Student: The target is a bacterial YdhG-like domain-containing protein, with this sequence: MSAPPRAVAAYYKALPSPQRETMLAMRERILSVIPDAVECIKYQMPTFVVEGVPLCGIMAHKRHVGYYPYSGRVLAQFPELIEKYGGTKAALHVPVDKPLPKATIAKLIRARRALG

The starting minibinder is: SERERYLEEMENALDMVEDELDQYEDEDAEFVVYDENGNLKSFKSAKAAKEYLENKFQAIAQLSDEEAFEKGYRDFLSVIDRAMAKLAKRQ

Co-folded model of the target and the binder:
Amino acid sequence: MSAPPRAVAAYYKALPSPQRETMLAMRERILSVIPDAVECIKYQMPTFVVEGVPLCGIMAHKRHVGYYPYSGRVLAQFPELIEKYGGTKAALHVPVDKPLPKATIAKLIRARRALG
Amino acid sequence: SERERYLEEMENALDMVEDELDQYEDEDAEFVVYDENGNLKSFKSAKAAKEYLENKFQAIAQLSDEEAFEKGYRDFLSVIDRAMAKLAKRQ
Repeated sequence: MSAPPRAVAAYYKALPSPQRETMLAMRERILSVIPDAVECIKYQMPTFVVEGVPLCGIMAHKRHVGYYPYSGRVLAQFPELIEKYGGTKAALHVPVDKPLPKATIAKLIRARRALG
Repeated sequence: SERERYLEEMENALDMVEDELDQYEDEDAEFVVYDENGNLKSFKSAKAAKEYLENKFQAIAQLSDEEAFEKGYRDFLSVIDRAMAKLAKRQ
């Protein structure tokens, strides 16, 4: 497993607990679903890109971690996730200390990929 | 079409920054956004900042000239990225 780019590593290093651990767990799960992803910082957040297409990003906040599917049409397909976690068209609001399960991340990434 | 893809990207970027601004909906505080020329715009509420960005999006979305639209698209994404940077510093 290669180290993330310097800017991405710096983002995670600056995070407080429990956000840092939660974000790192979600990063690991995202990379297990899309192992070929290129990591970068876009819109001030770690972003995962496959073949030039951003498939998701994650950002730590004081009271939640945001999961951003990079399309307003993804979370509309999962009203049960919005009801469970909260969020908007742009972001699912994940508890600061409880990372999204890998199965949930896989569903979100699959839906994003299907949109092109 | 390529225009539809650009519009969807701008709308997603707008939705992201509005998600961030929603965290400050009840605050009477200064929100600073830099326009495409680097000029500072200041607002006294998250709502006012959202309205400014929404109006910019709509103005670009109505452009018929393709070169103007593409410039507006690039400028808008730059404006959003800088807005996100300012909001990230509030945490």

Tutor: The structures and binding effects here are all predictions from modelled interfaces, not measurements.

Student: What does I80V do, in the binder's third helix?

Tutor: Predicted affinity stays about the same. Valine packs against the target's Y43 as isoleucine does, so the extra carbon seems dispensable. The starting design remains the parent sequence, the one each new variant is built on and compared with.

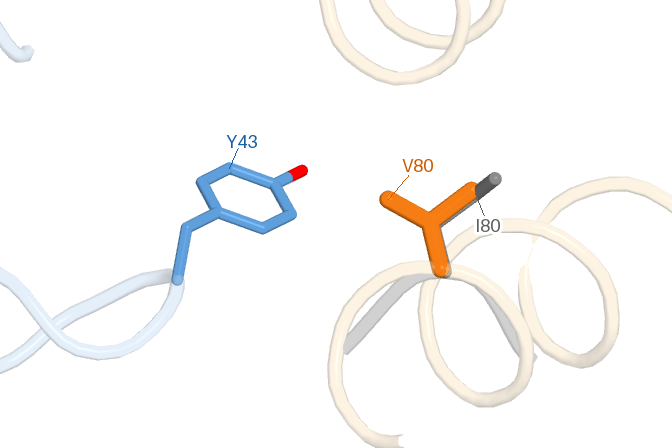
I80V beside target Y43, with the old side chain gray, the new one orange and target residues blue. Dashes in these pictures mark polar contacts in a single prediction; the discussion ignores those that don't recur across predictions.

Student: And E8A, in the first helix?

Tutor: Computed binding is essentially unchanged, so E8 stays. Alanine gives up the salt bridge to target R73, while the binder's Q23 gains a hydrogen bond to target H61. Either the bridge is worth little or the new contact offsets it.

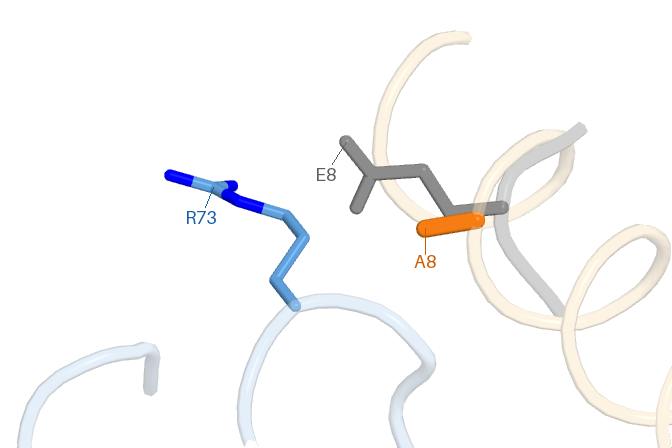
E8A with target R73.

Student: What about D19H, further along that helix?

Tutor: This variant is predicted to bind worse. Aspartate hydrogen-bonds to the target's T88 and H93. Histidine keeps the H93 bond and packs against target Y68, T88 and A91, but loses the T88 bond. The added packing apparently cannot replace a small, charged hydrogen-bond acceptor.

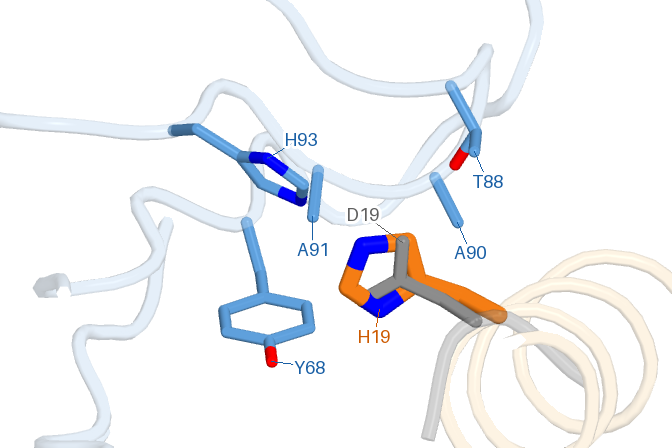
D19H among target Y68, T88, A90, A91 and H93.

Student: How does M16P fare, one helical turn earlier?

Tutor: Computed binding goes down sharply. Methionine lies against three target tyrosines, Y43, Y68 and Y70, whereas proline reaches only Y68 and M59. The binder shifts, losing its salt bridges from E8 to target R73 and from D15 to target K89. Proline is short and lacks the backbone NH a helix needs, so both packing and helix shape probably suffer.

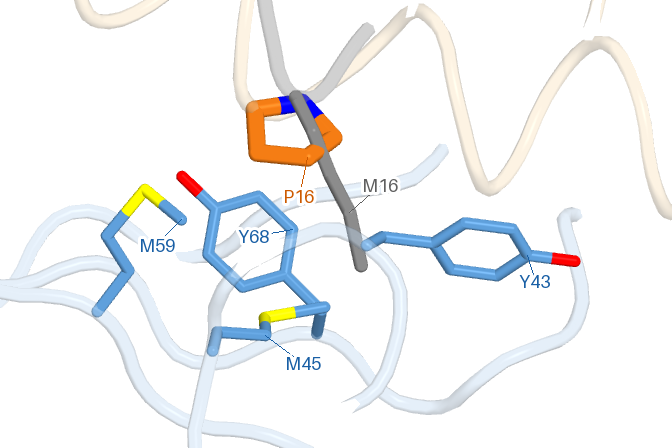
M16P with target Y43, M45, M59 and Y68, the old binder overlaid on the new pose.

Student: What happens with A85E, in the loop after the third helix?

Tutor: There is no real change in predicted affinity. Glutamate rests against target Q44 as alanine does, and its charge finds no partner. The parent sequence is still the starting design.

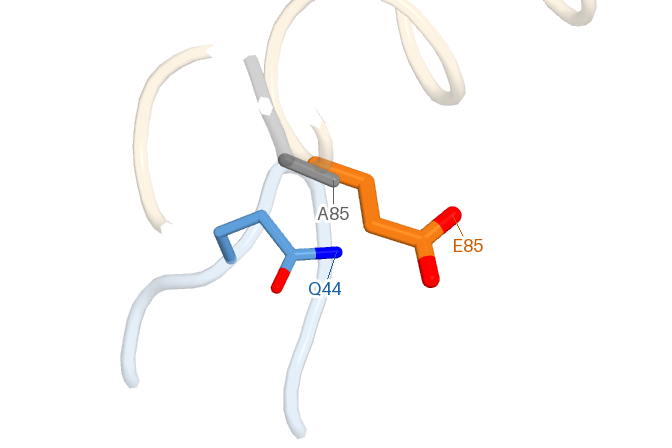
A85E next to target Q44.

Student: And D22Q, back in the first helix?

Tutor: Predicted affinity increases, and this variant becomes the parent sequence. Aspartate only grazes target T88, and glutamine grazes both T88 and H93. Such faint contacts do not explain the gain. Glutamine favors helices more than aspartate does and removes a negative charge near the binder's D19, either of which might help.

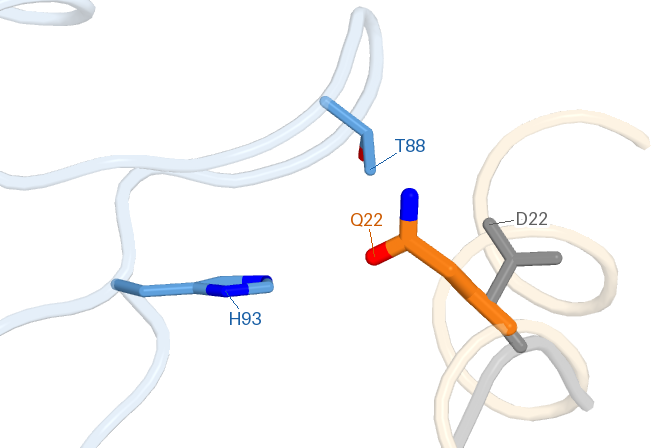
D22Q near target T88 and H93.

Student: What does M16K do on that background?

Tutor: It is predicted to bind worse. Lysine still packs against target Y43 and Y68, trading Y70 for M45, while the binder's E9 loses a salt bridge to target K42. Lysine has methionine's reach, but its charged tip is probably unwelcome on this largely aromatic patch.

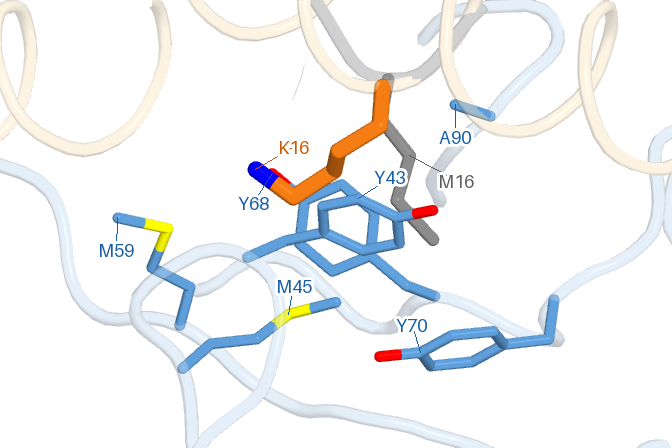
M16K among target Y43, M45, M59, Y68, Y70 and A90.

Student: What about D19H now that Q22 is present?

Tutor: Predicted affinity falls steeply. This time histidine hydrogen-bonds to both target T88 and H93 and adds packing, though binder D15 loses touch with target A90, and binder M84 with target M59. Keeping both bonds is evidently not enough, which suggests that aspartate's charge or compact shape matters.

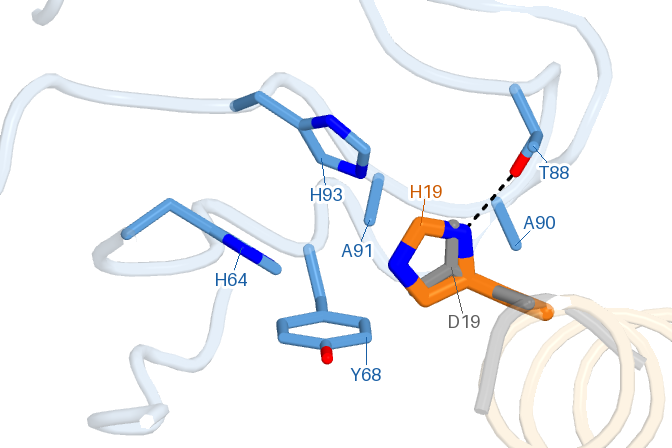
D19H with target H64, Y68, T88, A90, A91 and H93.

Student: And N12H, also in the first helix?

Tutor: Computed binding goes down. Both side chains pack against target Y70 and S71, but only asparagine hydrogen-bonds to the S71 backbone. The bulkier ring may be a poorer fit against this target loop.

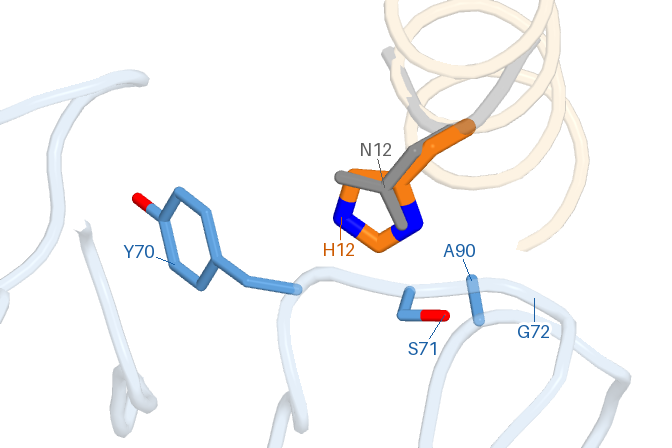
N12H beside target Y70, S71, G72 and A90.

Student: How about M84N, just past the third helix?

Tutor: That variant is predicted to bind much worse. Methionine packs against target Y43 and M59, while asparagine leaves both and merely brushes Q44. A short polar group seems unable to cover the hydrophobic surface that methionine reaches.

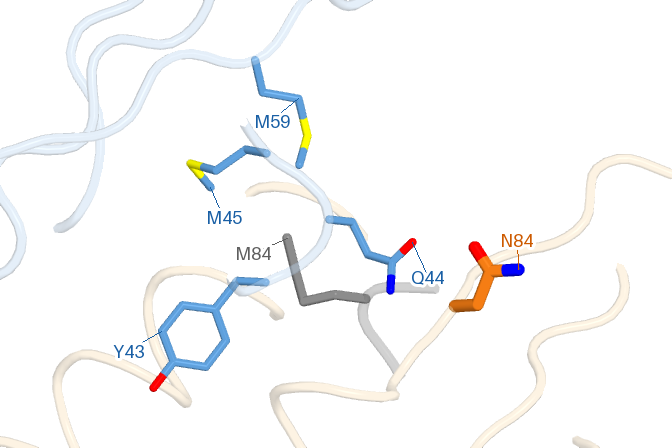
M84N with target Y43, Q44, M45 and M59.

Student: What does D19T give?

Tutor: Predicted affinity decreases. Threonine keeps the hydrogen bond and packing with target T88 but loses the bond to H93. Its neutral hydroxyl appears not to serve both partners as the carboxylate does, and its branched shape is less comfortable in a helix.

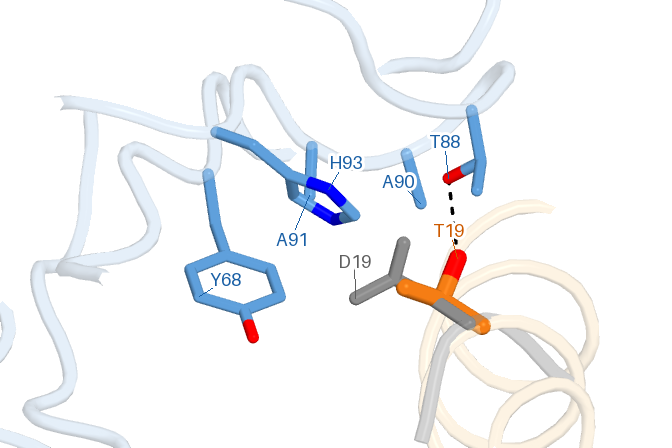
D19T among target Y68, T88, A90, A91 and H93.

Student: And E11W, in the same helix?

Tutor: Computed binding drops. In the parent sequence, glutamate forms a salt bridge with target K89, and tryptophan makes no lasting contact in its place. The likely cost is a charge pair exchanged for a large ring with nothing to rest on.

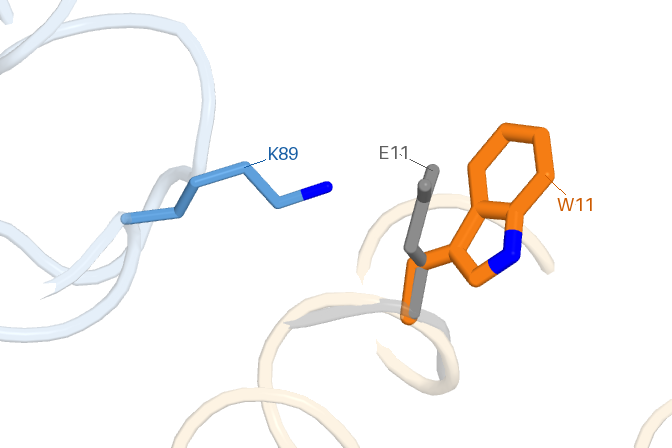
E11W near target K89.

Student: What about A85V in the loop?

Tutor: It is predicted to bind worse. Valine packs against target Q44 just as alanine does, so that contact offers no explanation. Glutamate is tolerated here in the starting design, so branching close to the backbone is a likelier problem than size alone.

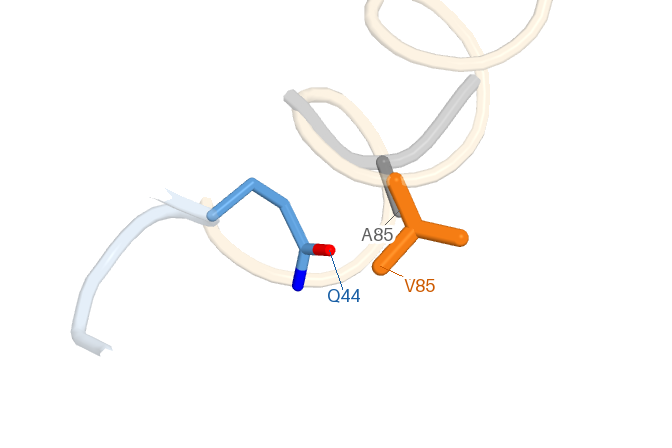
A85V beside target Q44.

Student: How does E20P fare, in the first helix?

Tutor: Predicted affinity goes down. Glutamate hydrogen-bonds to target H61 and Y68, which proline scarcely touches. Binder D19 picks up a bond to Y68, apparently without making up the difference. Lost bonds and a strained helix are both plausible causes, and this variant cannot separate them.

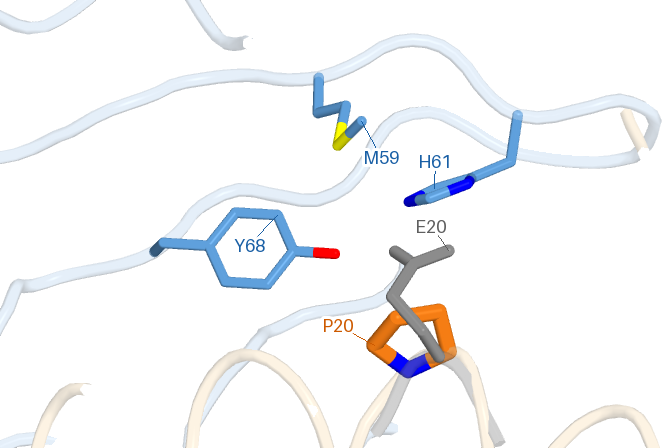
E20P with target M59, H61 and Y68.

Student: And its neighbor, with D19G?

Tutor: Computed binding falls a long way. With no side chain, the hydrogen bonds to target T88 and H93 both vanish, leaving only a glancing contact with T88. Glycine may also loosen the helix. Aspartate outperforms histidine, threonine and glycine here, and the parent sequence still carries only D22Q.

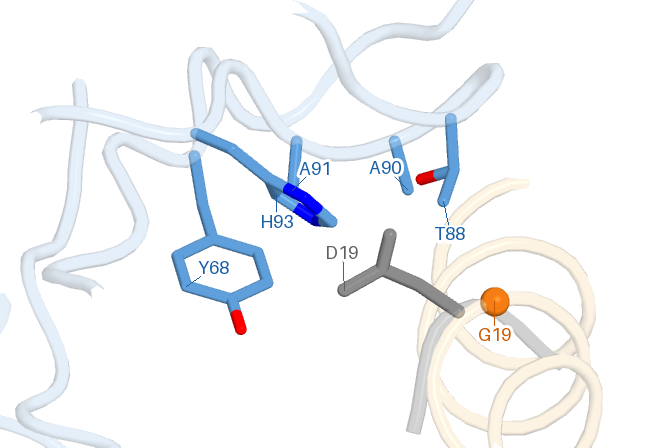
D19G among target Y68, T88, A90, A91 and H93.

Student: What does A85G do in the loop?

Tutor: This variant is predicted to bind better, so A85G joins D22Q in the parent sequence. Glycine gives up alanine's packing on target Q44 and just skims M59. Elsewhere, binder M16, D19 and Q23 gain packing on target A90, H93 and H64, respectively, while M16 leaves target Y70 and binder N12 loses its bond to target S71. Glycine may let the loop settle into a shape that is harder for alanine, glutamate or valine to adopt.

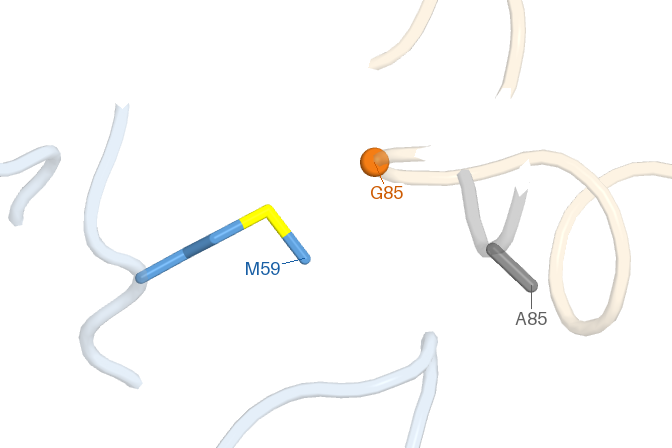
A85G near target M59, the old binder overlaid on the new pose.

Student: What about I80V on this parent sequence?

Tutor: Again, computed binding holds about level. Either side chain packs against target Y43, suggesting that a modest hydrophobic group suffices. Isoleucine stays.

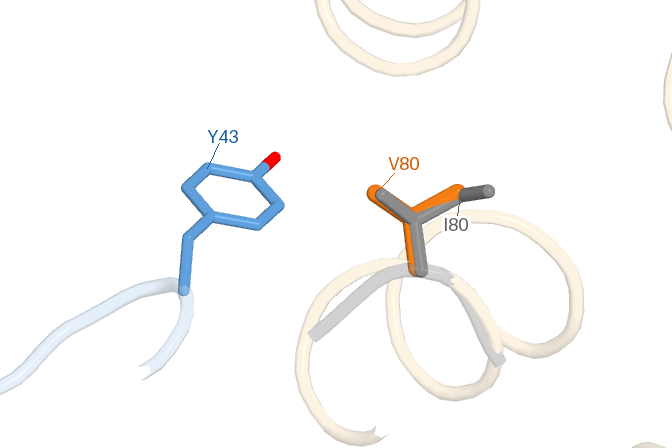
I80V against target Y43.

Student: And D81L, next to it?

Tutor: Predicted affinity decreases greatly. Aspartate hydrogen-bonds to the backbone of target Y43. Leucine still packs on Y43, adds contact with target K42 and keeps its own backbone bond to target Q44, but its side chain cannot hydrogen-bond. Binder K86 also stops packing on Q44. Covering a polar backbone group without giving it a partner is probably costly.

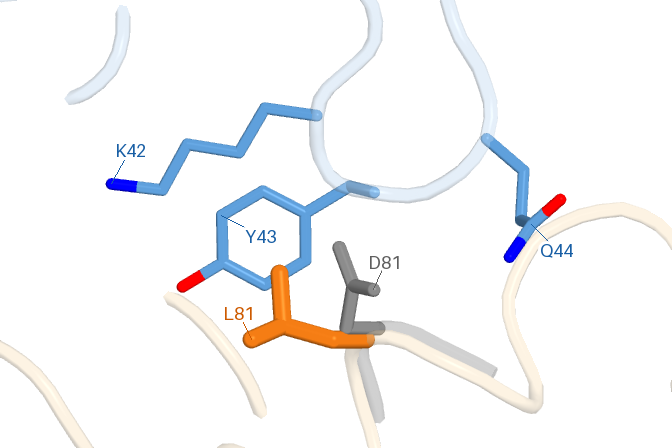
D81L with target K42, Y43 and Q44.

Student: What happens with A88Q, near the binder's C-terminus?

Tutor: It is predicted to bind about as well as the parent sequence, and is not kept. Neither alanine nor glutamine makes a persistent contact with the target, which fits the lack of effect.

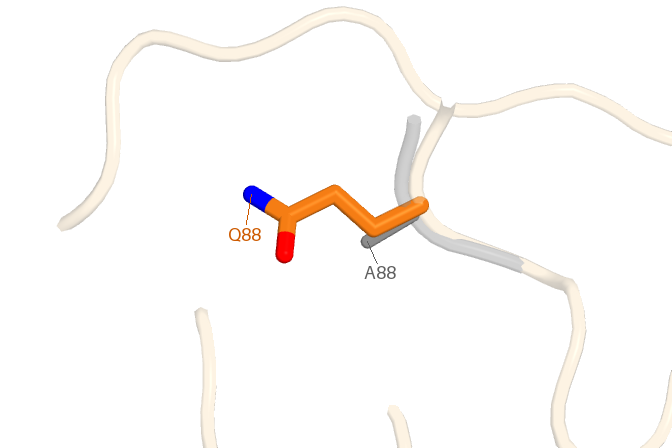
A88Q, with no target residue close enough to be drawn.

Student: Which design comes out best overall?

Tutor: The one with D22Q and A85G, which is predicted to bind far better than the starting design, with a confidently modelled interface.

Its sequence is: SERERYLEEMENALDMVEDELQQYEDEDAEFVVYDENGNLKSFKSAKAAKEYLENKFQAIAQLSDEEAFEKGYRDFLSVIDRAMGKLAKRQ

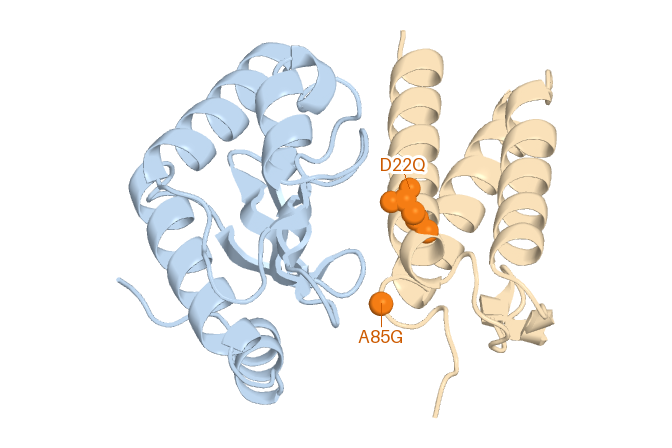
The whole final complex, with the target pale blue, the binder pale orange and the changed positions shown as orange spheres.

Student: So what does this target want from a binder?

Tutor: The predictions favor a hydrophobic center with well-placed polar groups around it. Binder M16 and M84 supply long, uncharged side chains that together cover target Y43, M59 and Y68, and position 80 can meet Y43 with isoleucine or valine. Two binder aspartates look especially important: D19 for target T88 and H93, and D81 for the backbone of target Y43.

Around these, the predictions favor keeping binder E11 opposite target K89, N12 against target Y70 and S71, and E20 by target H61, although E20 is tested only against proline. Glutamine at binder position 22 and glycine at 85 both raise predicted affinity despite hardly touching the target, while the substitutions at 8 and 88 make little difference.

The changes to avoid are proline in the first helix, charged or short polar groups in place of the methionines, valine at 85, and trading either key aspartate for extra packing. Against this target, a side chain that touches more is often predicted to bind worse than one whose chemistry matches its partner.